The target is the small subunit of exodeoxyribonuclease 7 from a bacterium of the Terrabacteria group; the sequence used here may represent one domain of the protein. Its binding site is almost entirely helical and combines leucine, valine and aromatic side chains with acidic and other polar ones.

Target sequence: MTDSEAALTEGAPRPVDDLTFREALAELESIVAVLESNTLELEESLASYERGVVLLGSLQKRLASAEQQVEVLMGELAAAPDDAARDTTLS

Starting design, a minibinder of 65 residues: PSPIEFMREFERFARERAKNYDMKSPEDVRRFNAETARFAEEHSDDPPLVLAARLNGALIAMELA

The predicted pose of the binder on its target:
Amino acid sequence: MTDSEAALTEGAPRPVDDLTFREALAELESIVAVLESNTLELEESLASYERGVVLLGSLQKRLASAEQQVEVLMGELAAAPDDAARDTTLS
Amino acid sequence: PSPIEFMREFERFARERAKNYDMKSPEDVRRFNAETARFAEEHSDDPPLVLAARLNGALIAMELA
């Protein structure tokens, strides 16, 4: 039942790494808006939230190759004892 | 302010404001989400960071519902 091909509304969304920065930002905004509207059942809301986190992480990795947005996610992920984890490890 | 300080302030604001809403009420959830989204937009001009905060606020509402 394949139509023209542009079948984007199936069960598997596109991999986040295949999205441009603008596409990822737009999808993140859409996910946030849907979650804020409180229109999904809990399981679907959690799945959308998880996709939003992946999109945000991808966006922040792209920004970190340019600068410092990584600190926001690292503050949440790292229960690092201190900040010495990345110093002088190798040359 | 740094992105980490912004996210910390947002979560503190959102959790304090959440006490004034009944998260089992769909209308209260939408009002809470609207208020916290406005706070994020007023305290940052960085769209990805604002969206991160709004995402966190929606999670808080789901957690408390």

Every structure and binding effect described here is predicted by computation rather than measured.

The starting binder meets the target with its second and third helices. From the second, Val29 rests against target Asn38, Arg30 lies against target Ser37, and Asn33 hydrogen-bonds to the backbone of target Glu36. The third presents Leu51, Ala52, Arg54, Leu55, Leu59 and Met62. Each step mutates the best binder so far, called the template, and is judged against it. The starting design is the first template.

In step 1, mutating isoleucine 4 to asparagine and leucine 55 to tyrosine is expected to weaken binding greatly. Binder Ile4 only grazes target Val72, whereas Leu55 sits among target Val32, Tyr49, Gly52 and Val53. The variant has no reliable bound arrangement. Tyrosine may be too large for this nonpolar patch, although the two mutations cannot be judged separately. The template is unchanged.

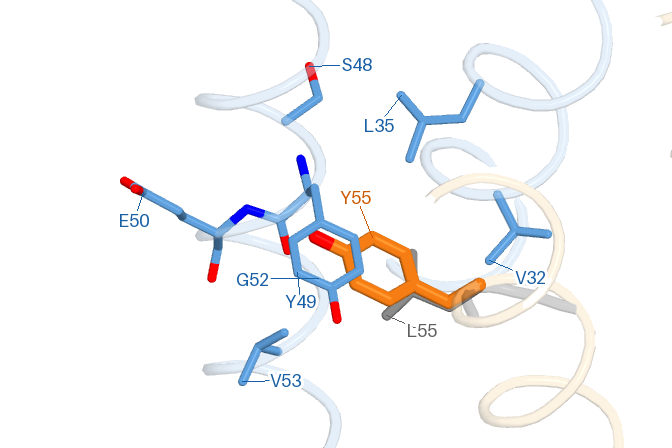
Leucine 55 to tyrosine is overlaid on the template's pose near target Val32, Tyr49, Gly52 and Val53, with the old side chain gray, the new one orange and target residues blue. These views use one predicted model apiece and draw its polar contacts as dashes; the text follows the consensus of the predictions, so the two can differ.

Step 2, leucine 59 to isoleucine, is predicted to be detrimental to binding. Binder Leu59 lies against target Tyr49, but with isoleucine the binder's placement becomes uncertain. Isoleucine is equally hydrophobic but branches next to the backbone, a shape that may fit this helical position less well. The mutation is discarded.

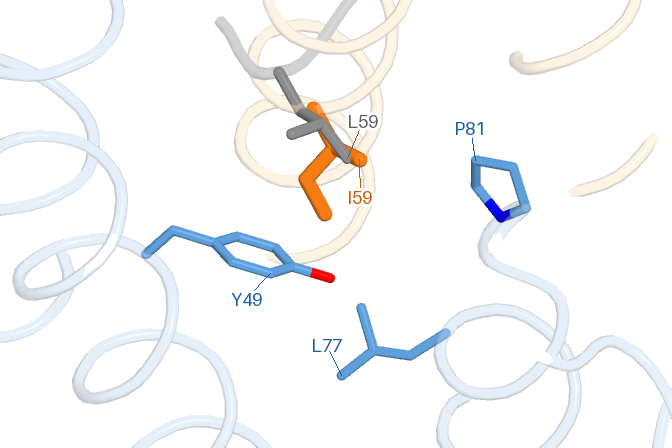
Leucine 59 to isoleucine is shown with target Tyr49, Leu77 and Pro81.

Step 3 changes leucine 55 to asparagine and methionine 62 to asparagine, and the computed consequence for complex formation is a large loss. Both original side chains touch target Tyr49, and binder Met62 also meets target Ser45. No dependable complex emerges for the variant. Short polar amides are probably poor cover for an aromatic ring and its nonpolar neighbours, and neither is kept.

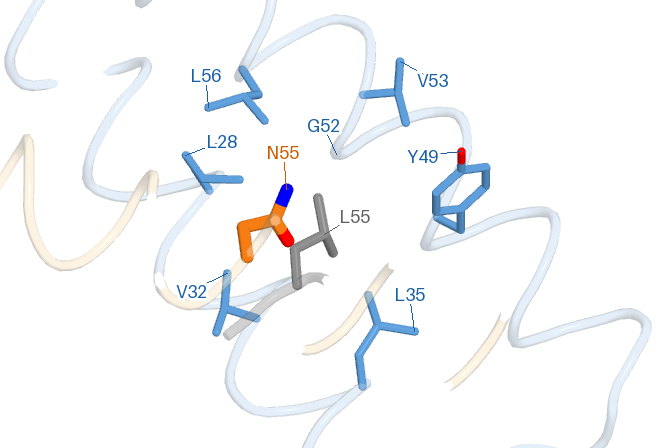
Leucine 55 to asparagine is shown among target Val32, Tyr49, Gly52 and Val53.

In step 4, asparagine 33 to lysine together with leucine 59 to isoleucine is expected to weaken binding severely. The template's contacts with target Glu36 and Tyr49 give way to an ill-defined interface. Since isoleucine alone does less damage, lysine probably adds to the loss, perhaps because it is too long to reproduce the backbone hydrogen bond made by binder Asn33. The template stands.

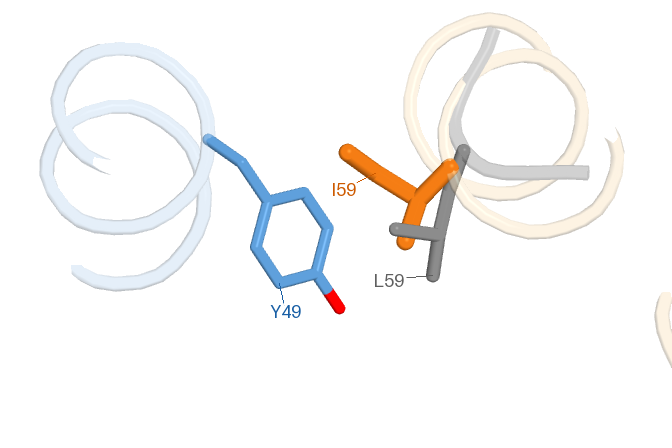
Leucine 59 to isoleucine is shown beside target Tyr49.

Step 5 combines proline 3 to methionine, arginine 30 to glutamate and leucine 59 to glycine, a set predicted to be beneficial for binding. The binder shifts on the target, and its residue 3 trades a faint contact with target Gln69 for one with Gln60. Binder Glu30 only brushes target Glu36 and Ser37, and Gly59 scarcely reaches target Tyr49. These lighter contacts do not explain the gain, though losing bulk might let the helices settle differently. All three mutations enter the template, with their individual effects unresolved.

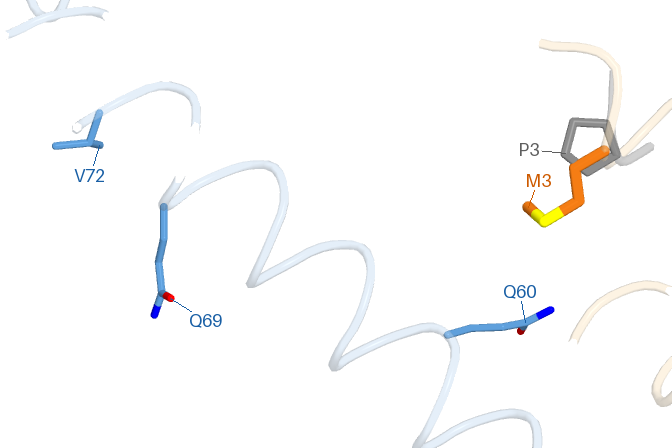
Proline 3 to methionine is shown with target Gln60, Gln69 and Val72.

Step 6 changes arginine 54 to valine, and the predicted result is a large loss of binding. Binder Arg54 lies along target Val32 and forms a salt bridge with target Glu36. Valine has neither the reach nor the charge for this double role, which may be why the variant finds no convincing position on the target. Arginine stays.

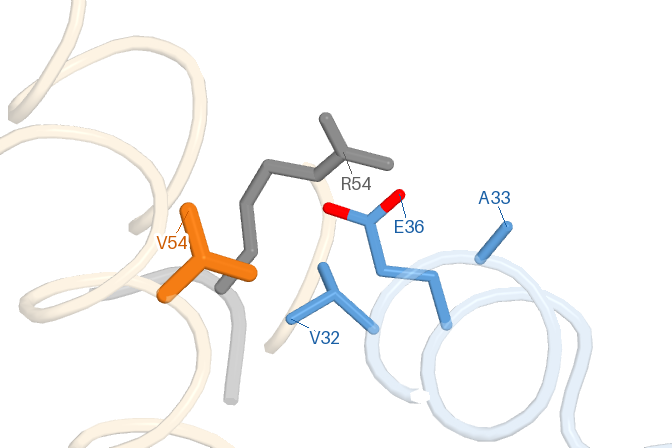
Arginine 54 to valine is shown with target Val32, Ala33 and Glu36.

In step 7, glutamate 30 to glutamine, alanine 52 to serine and arginine 54 to leucine are together expected to weaken binding sharply. The new interface is too uncertain to describe. Leucine cannot keep the salt bridge to target Glu36, and serine puts a hydroxyl where binder Ala52 meets target Leu56. Either could matter, as could the change at the lightly engaged binder position 30. None is carried forward.

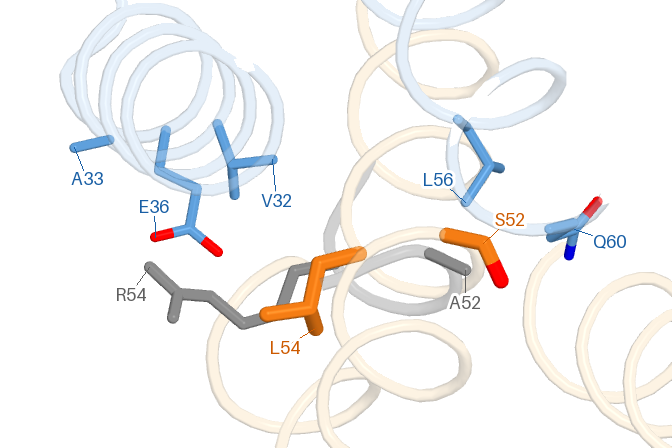
Arginine 54 to leucine and alanine 52 to serine are shown with target Val32, Glu36, Leu56 and Gln60.

Applied to this template in step 8, alanine 52 to glutamine is predicted to benefit binding. Glutamine keeps the contact with target Leu56, while elsewhere binder Pro48 loses its contact with target Leu25. Plausibly, the longer side chain lays its methylene groups on Leu56 and carries its amide out toward more polar surroundings. Gln52 joins the template.

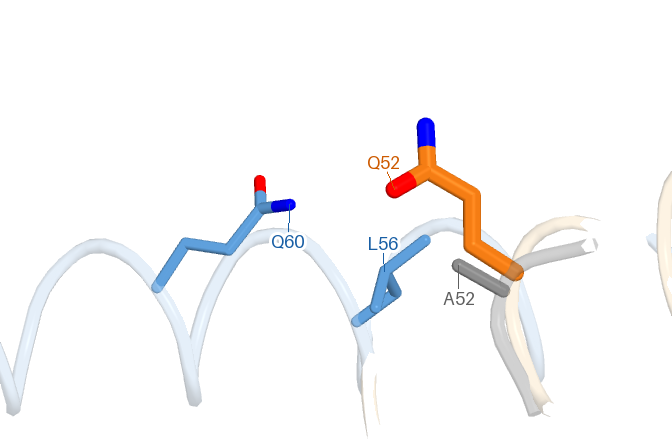
Alanine 52 to glutamine is shown with target Leu56 and Gln60.

Step 9 changes glutamate 30 to alanine, asparagine 33 to serine and glutamine 52 to valine, and the modelled consequence for complex formation is a heavy loss. The original residues meet target Ser37, Glu36 and Leu56 respectively; their replacements cannot be placed with confidence. Serine may be too short for the backbone hydrogen bond, and valine is a poorer helix former than glutamine, but no single cause is isolated. The template is retained.

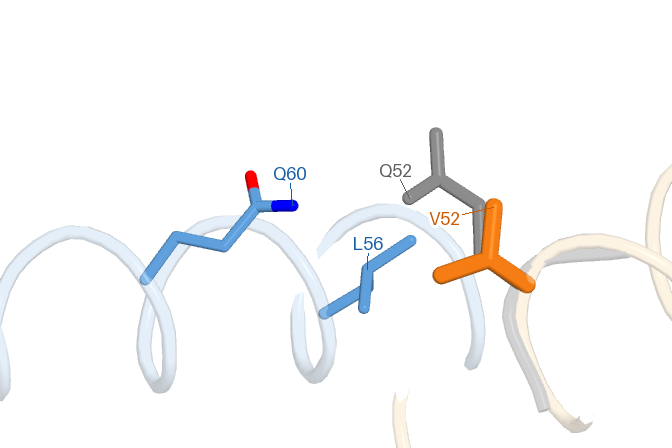
Glutamine 52 to valine is overlaid on the template's pose beside target Leu56 and Gln60.

In step 10, valine 29 to methionine, asparagine 33 to glycine and leucine 51 to phenylalanine are expected to weaken binding greatly. In the template these positions touch target Asn38, Glu36 and the patch formed by Leu28, Glu29 and Val32, respectively. The variant has no well-defined binding mode. Enlarging two interface side chains while deleting a hydrogen-bonding one could disturb the fit in several ways, and the set is dropped.

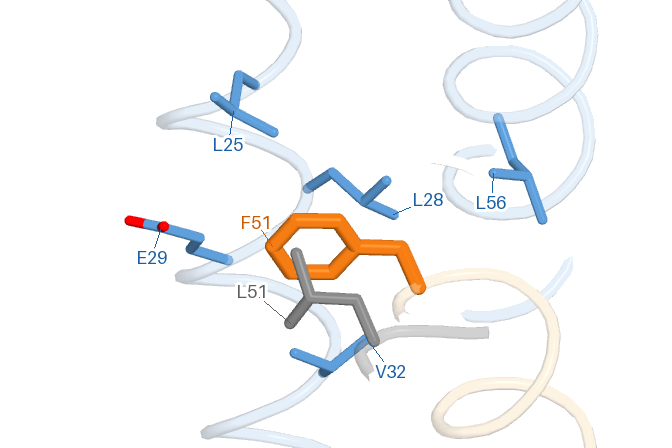
Leucine 51 to phenylalanine is shown with target Leu25, Leu28, Glu29, Val32 and Leu56.

Step 11, leucine 51 to valine alone, is predicted to be highly detrimental to binding. No trustworthy complex remains to inspect, but valine is probably too short to cover target Leu28, Glu29 and Val32 as leucine does. Hydrophobic character by itself appears insufficient here, and the template keeps Leu51.

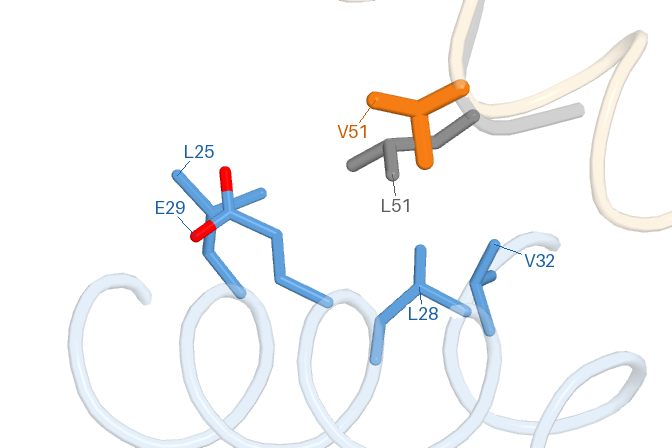
Leucine 51 to valine is shown with target Leu25, Leu28, Glu29 and Val32.

Step 12 changes arginine 54 to lysine, with a large predicted loss of binding. Although the positive charge survives, the contacts with target Val32 and Glu36 can no longer be modelled reliably. Taken with the valine result, this suggests that the site depends on arginine's length and its flat guanidinium group, which can donate paired hydrogen bonds to a carboxylate. Lysine is not adopted.

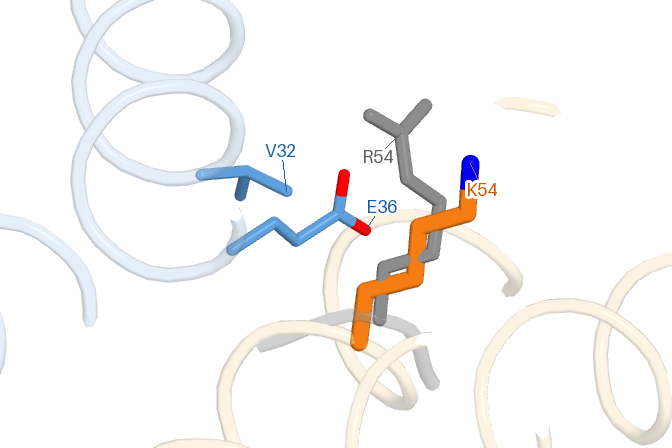
Arginine 54 to lysine is shown with target Val32 and Glu36.

In step 13, alanine 37 to asparagine is expected to weaken binding severely. Binder Ala37, in the second helix, makes only glancing contact with target Glu36, yet the variant loses any clear placement. So light a contact does not account for the effect; asparagine may crowd the glutamate or support the helix less well. Alanine remains.

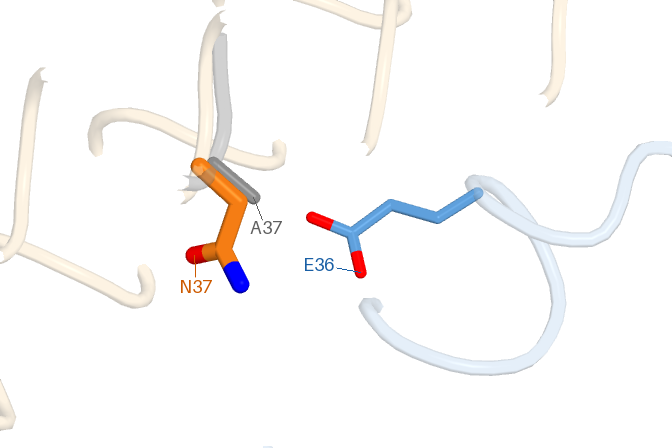
Alanine 37 to asparagine is overlaid on the template's pose near target Glu36.

Step 14 combines proline 26 to lysine, asparagine 33 to leucine and methionine 62 to arginine, and is predicted to be very detrimental to binding. In the template, Pro26 skims target Asn38, Asn33 bonds to the backbone of target Glu36, and Met62 lies against target Ser45, Leu46 and Tyr49. The variant's contacts are unresolved. Leucine's side chain cannot hydrogen-bond, and arginine brings charge to a largely nonpolar surface, so either may contribute. All three mutations are set aside.

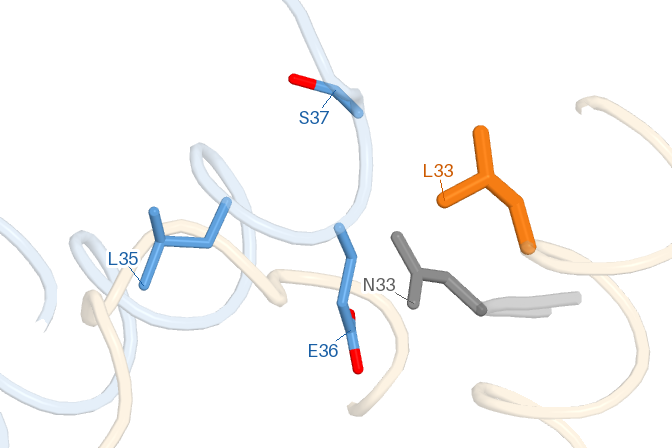
Asparagine 33 to leucine is overlaid on the template's pose near target Leu35, Glu36 and Ser37.

Step 15 changes methionine 3 to proline, and the computed consequence for complex formation is a gain. Neither residue touches the target consistently, so contacts offer no explanation. Proline is often well suited to the first turn of a helix and may help the binder's own fold. The template regains its original Pro3, which hints that the benefit in step 5 comes from one or both of the other mutations.

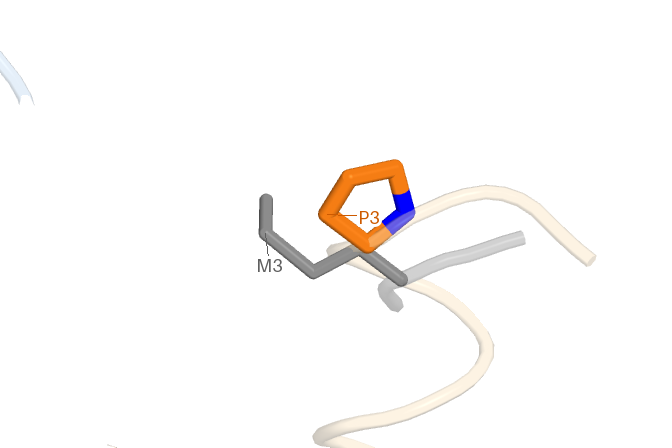
Methionine 3 to proline is shown with no target residue close enough to draw.

In step 16, alanine 37 to glycine is expected to weaken binding greatly. The faint contact with target Glu36 disappears, which seems too little to explain the result. Both glycine and asparagine favor helices less than alanine does, so a less stable second helix would fit both outcomes at this binder position. The template keeps Ala37.

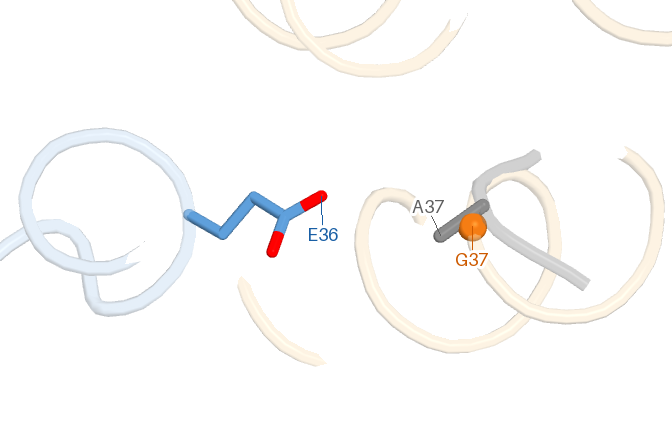
Alanine 37 to glycine is shown beside target Glu36.

Step 17, leucine 55 to methionine, is predicted to be detrimental to binding. Methionine preserves the contacts with target Val32, Tyr49, Gly52 and Val53 and adds Leu56, while binder Met62 gains target Leu35. A wider set of contacts therefore need not mean a better fit. The flexible methionine may fill the space less snugly than leucine, which stays in the template.

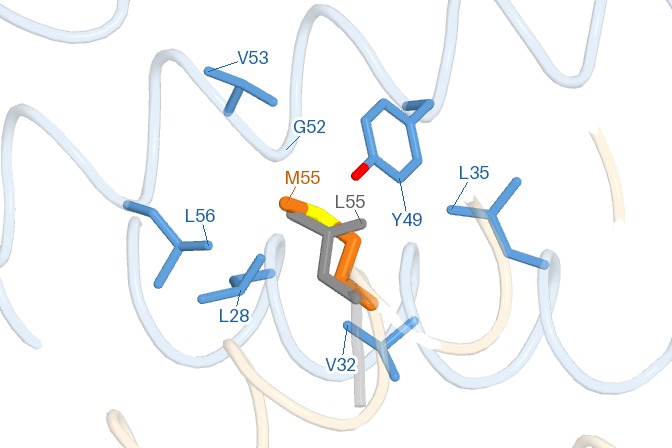
Leucine 55 to methionine is shown among target Val32, Leu35, Tyr49, Gly52, Val53 and Leu56.

Step 18 changes glutamate 30 to arginine and proline 48 to isoleucine, giving a predicted gain in binding. Binder Arg30 rests on target Ser37, where glutamate only brushes Glu36 and Ser37. Binder Pro48 sits against target Leu63, whereas isoleucine lightly touches target Phe21, Leu25, Leu56, Leu59, Gln60 and Leu63. Broader nonpolar coverage could help, as could removing a negative charge near target Glu36. Both mutations enter the template.

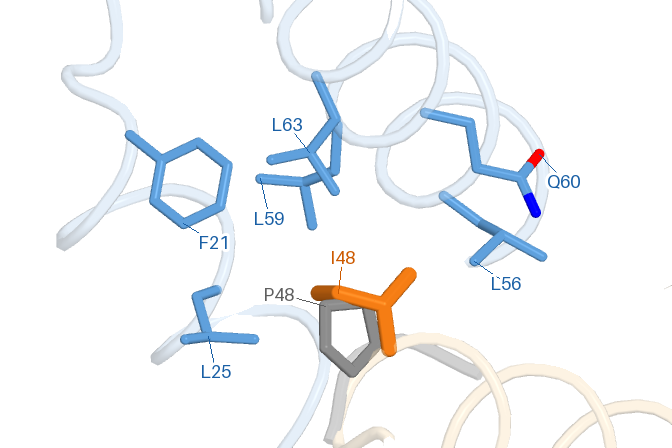
Proline 48 to isoleucine is shown with target Phe21, Leu25, Leu56, Leu59, Gln60 and Leu63.

In step 19, arginine 30 to alanine is expected to leave binding about as it is. Alanine makes only marginal contact with target Glu36 and Ser37, so arginine's firmer contact with Ser37 appears dispensable. The preceding gain may thus owe more to binder Ile48 or to the removal of glutamate. With no clear advantage for alanine, the template keeps Arg30.

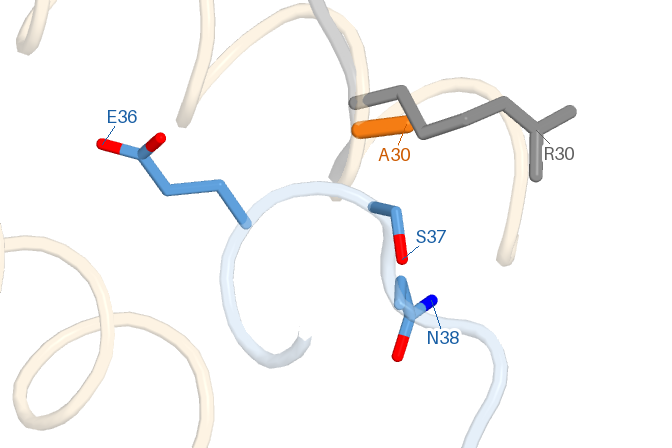
Arginine 30 to alanine is shown with target Glu36, Ser37 and Asn38.

The best design overall is the template from step 18: PSPIEFMREFERFARERAKNYDMKSPEDVRRFNAETARFAEEHSDDPILVLQARLNGAGIAMELA

It differs from the start by proline 48 to isoleucine, alanine 52 to glutamine and leucine 59 to glycine, and is predicted to bind far better. Its interface is modelled with confidence, and binder Gln52 now hydrogen-bonds to target Gln60 as well as resting on target Leu56.

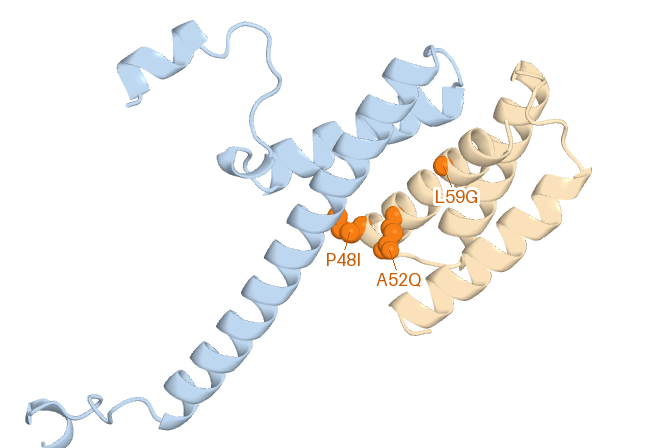
The whole final complex is shown with the target pale blue, the binder pale orange and the side chains that differ from the start as orange spheres.

For this target, the predictions favor a closely fitted nonpolar face on the binder's third helix, with specific polar contacts alongside. Leucines at binder positions 51 and 55 cover the surface around target Val32, and methionine at 62 lies against target Ser45 and Tyr49. Target Glu36 is best served by arginine at binder position 54 for its carboxylate and, apparently, asparagine at 33 for its backbone, although positions 33 and 62 are only ever changed along with others. Glutamine is preferred at binder position 52 and alanine at 37. Isoleucine at 48 and glycine at 59 have support only in combinations, while position 30 accepts arginine or alanine about equally.

The predictions disfavor shortening or reshaping the binder's central leucines, replacing its Arg54 even with lysine, placing isoleucine at 59, and putting poor helix formers at 37. They also suggest caution in removing the hydrogen bond at binder position 33 or making position 62 polar. At the centre of this interface, matching charge or hydrophobicity appears not to be enough: the side chain also needs a suitable length and shape.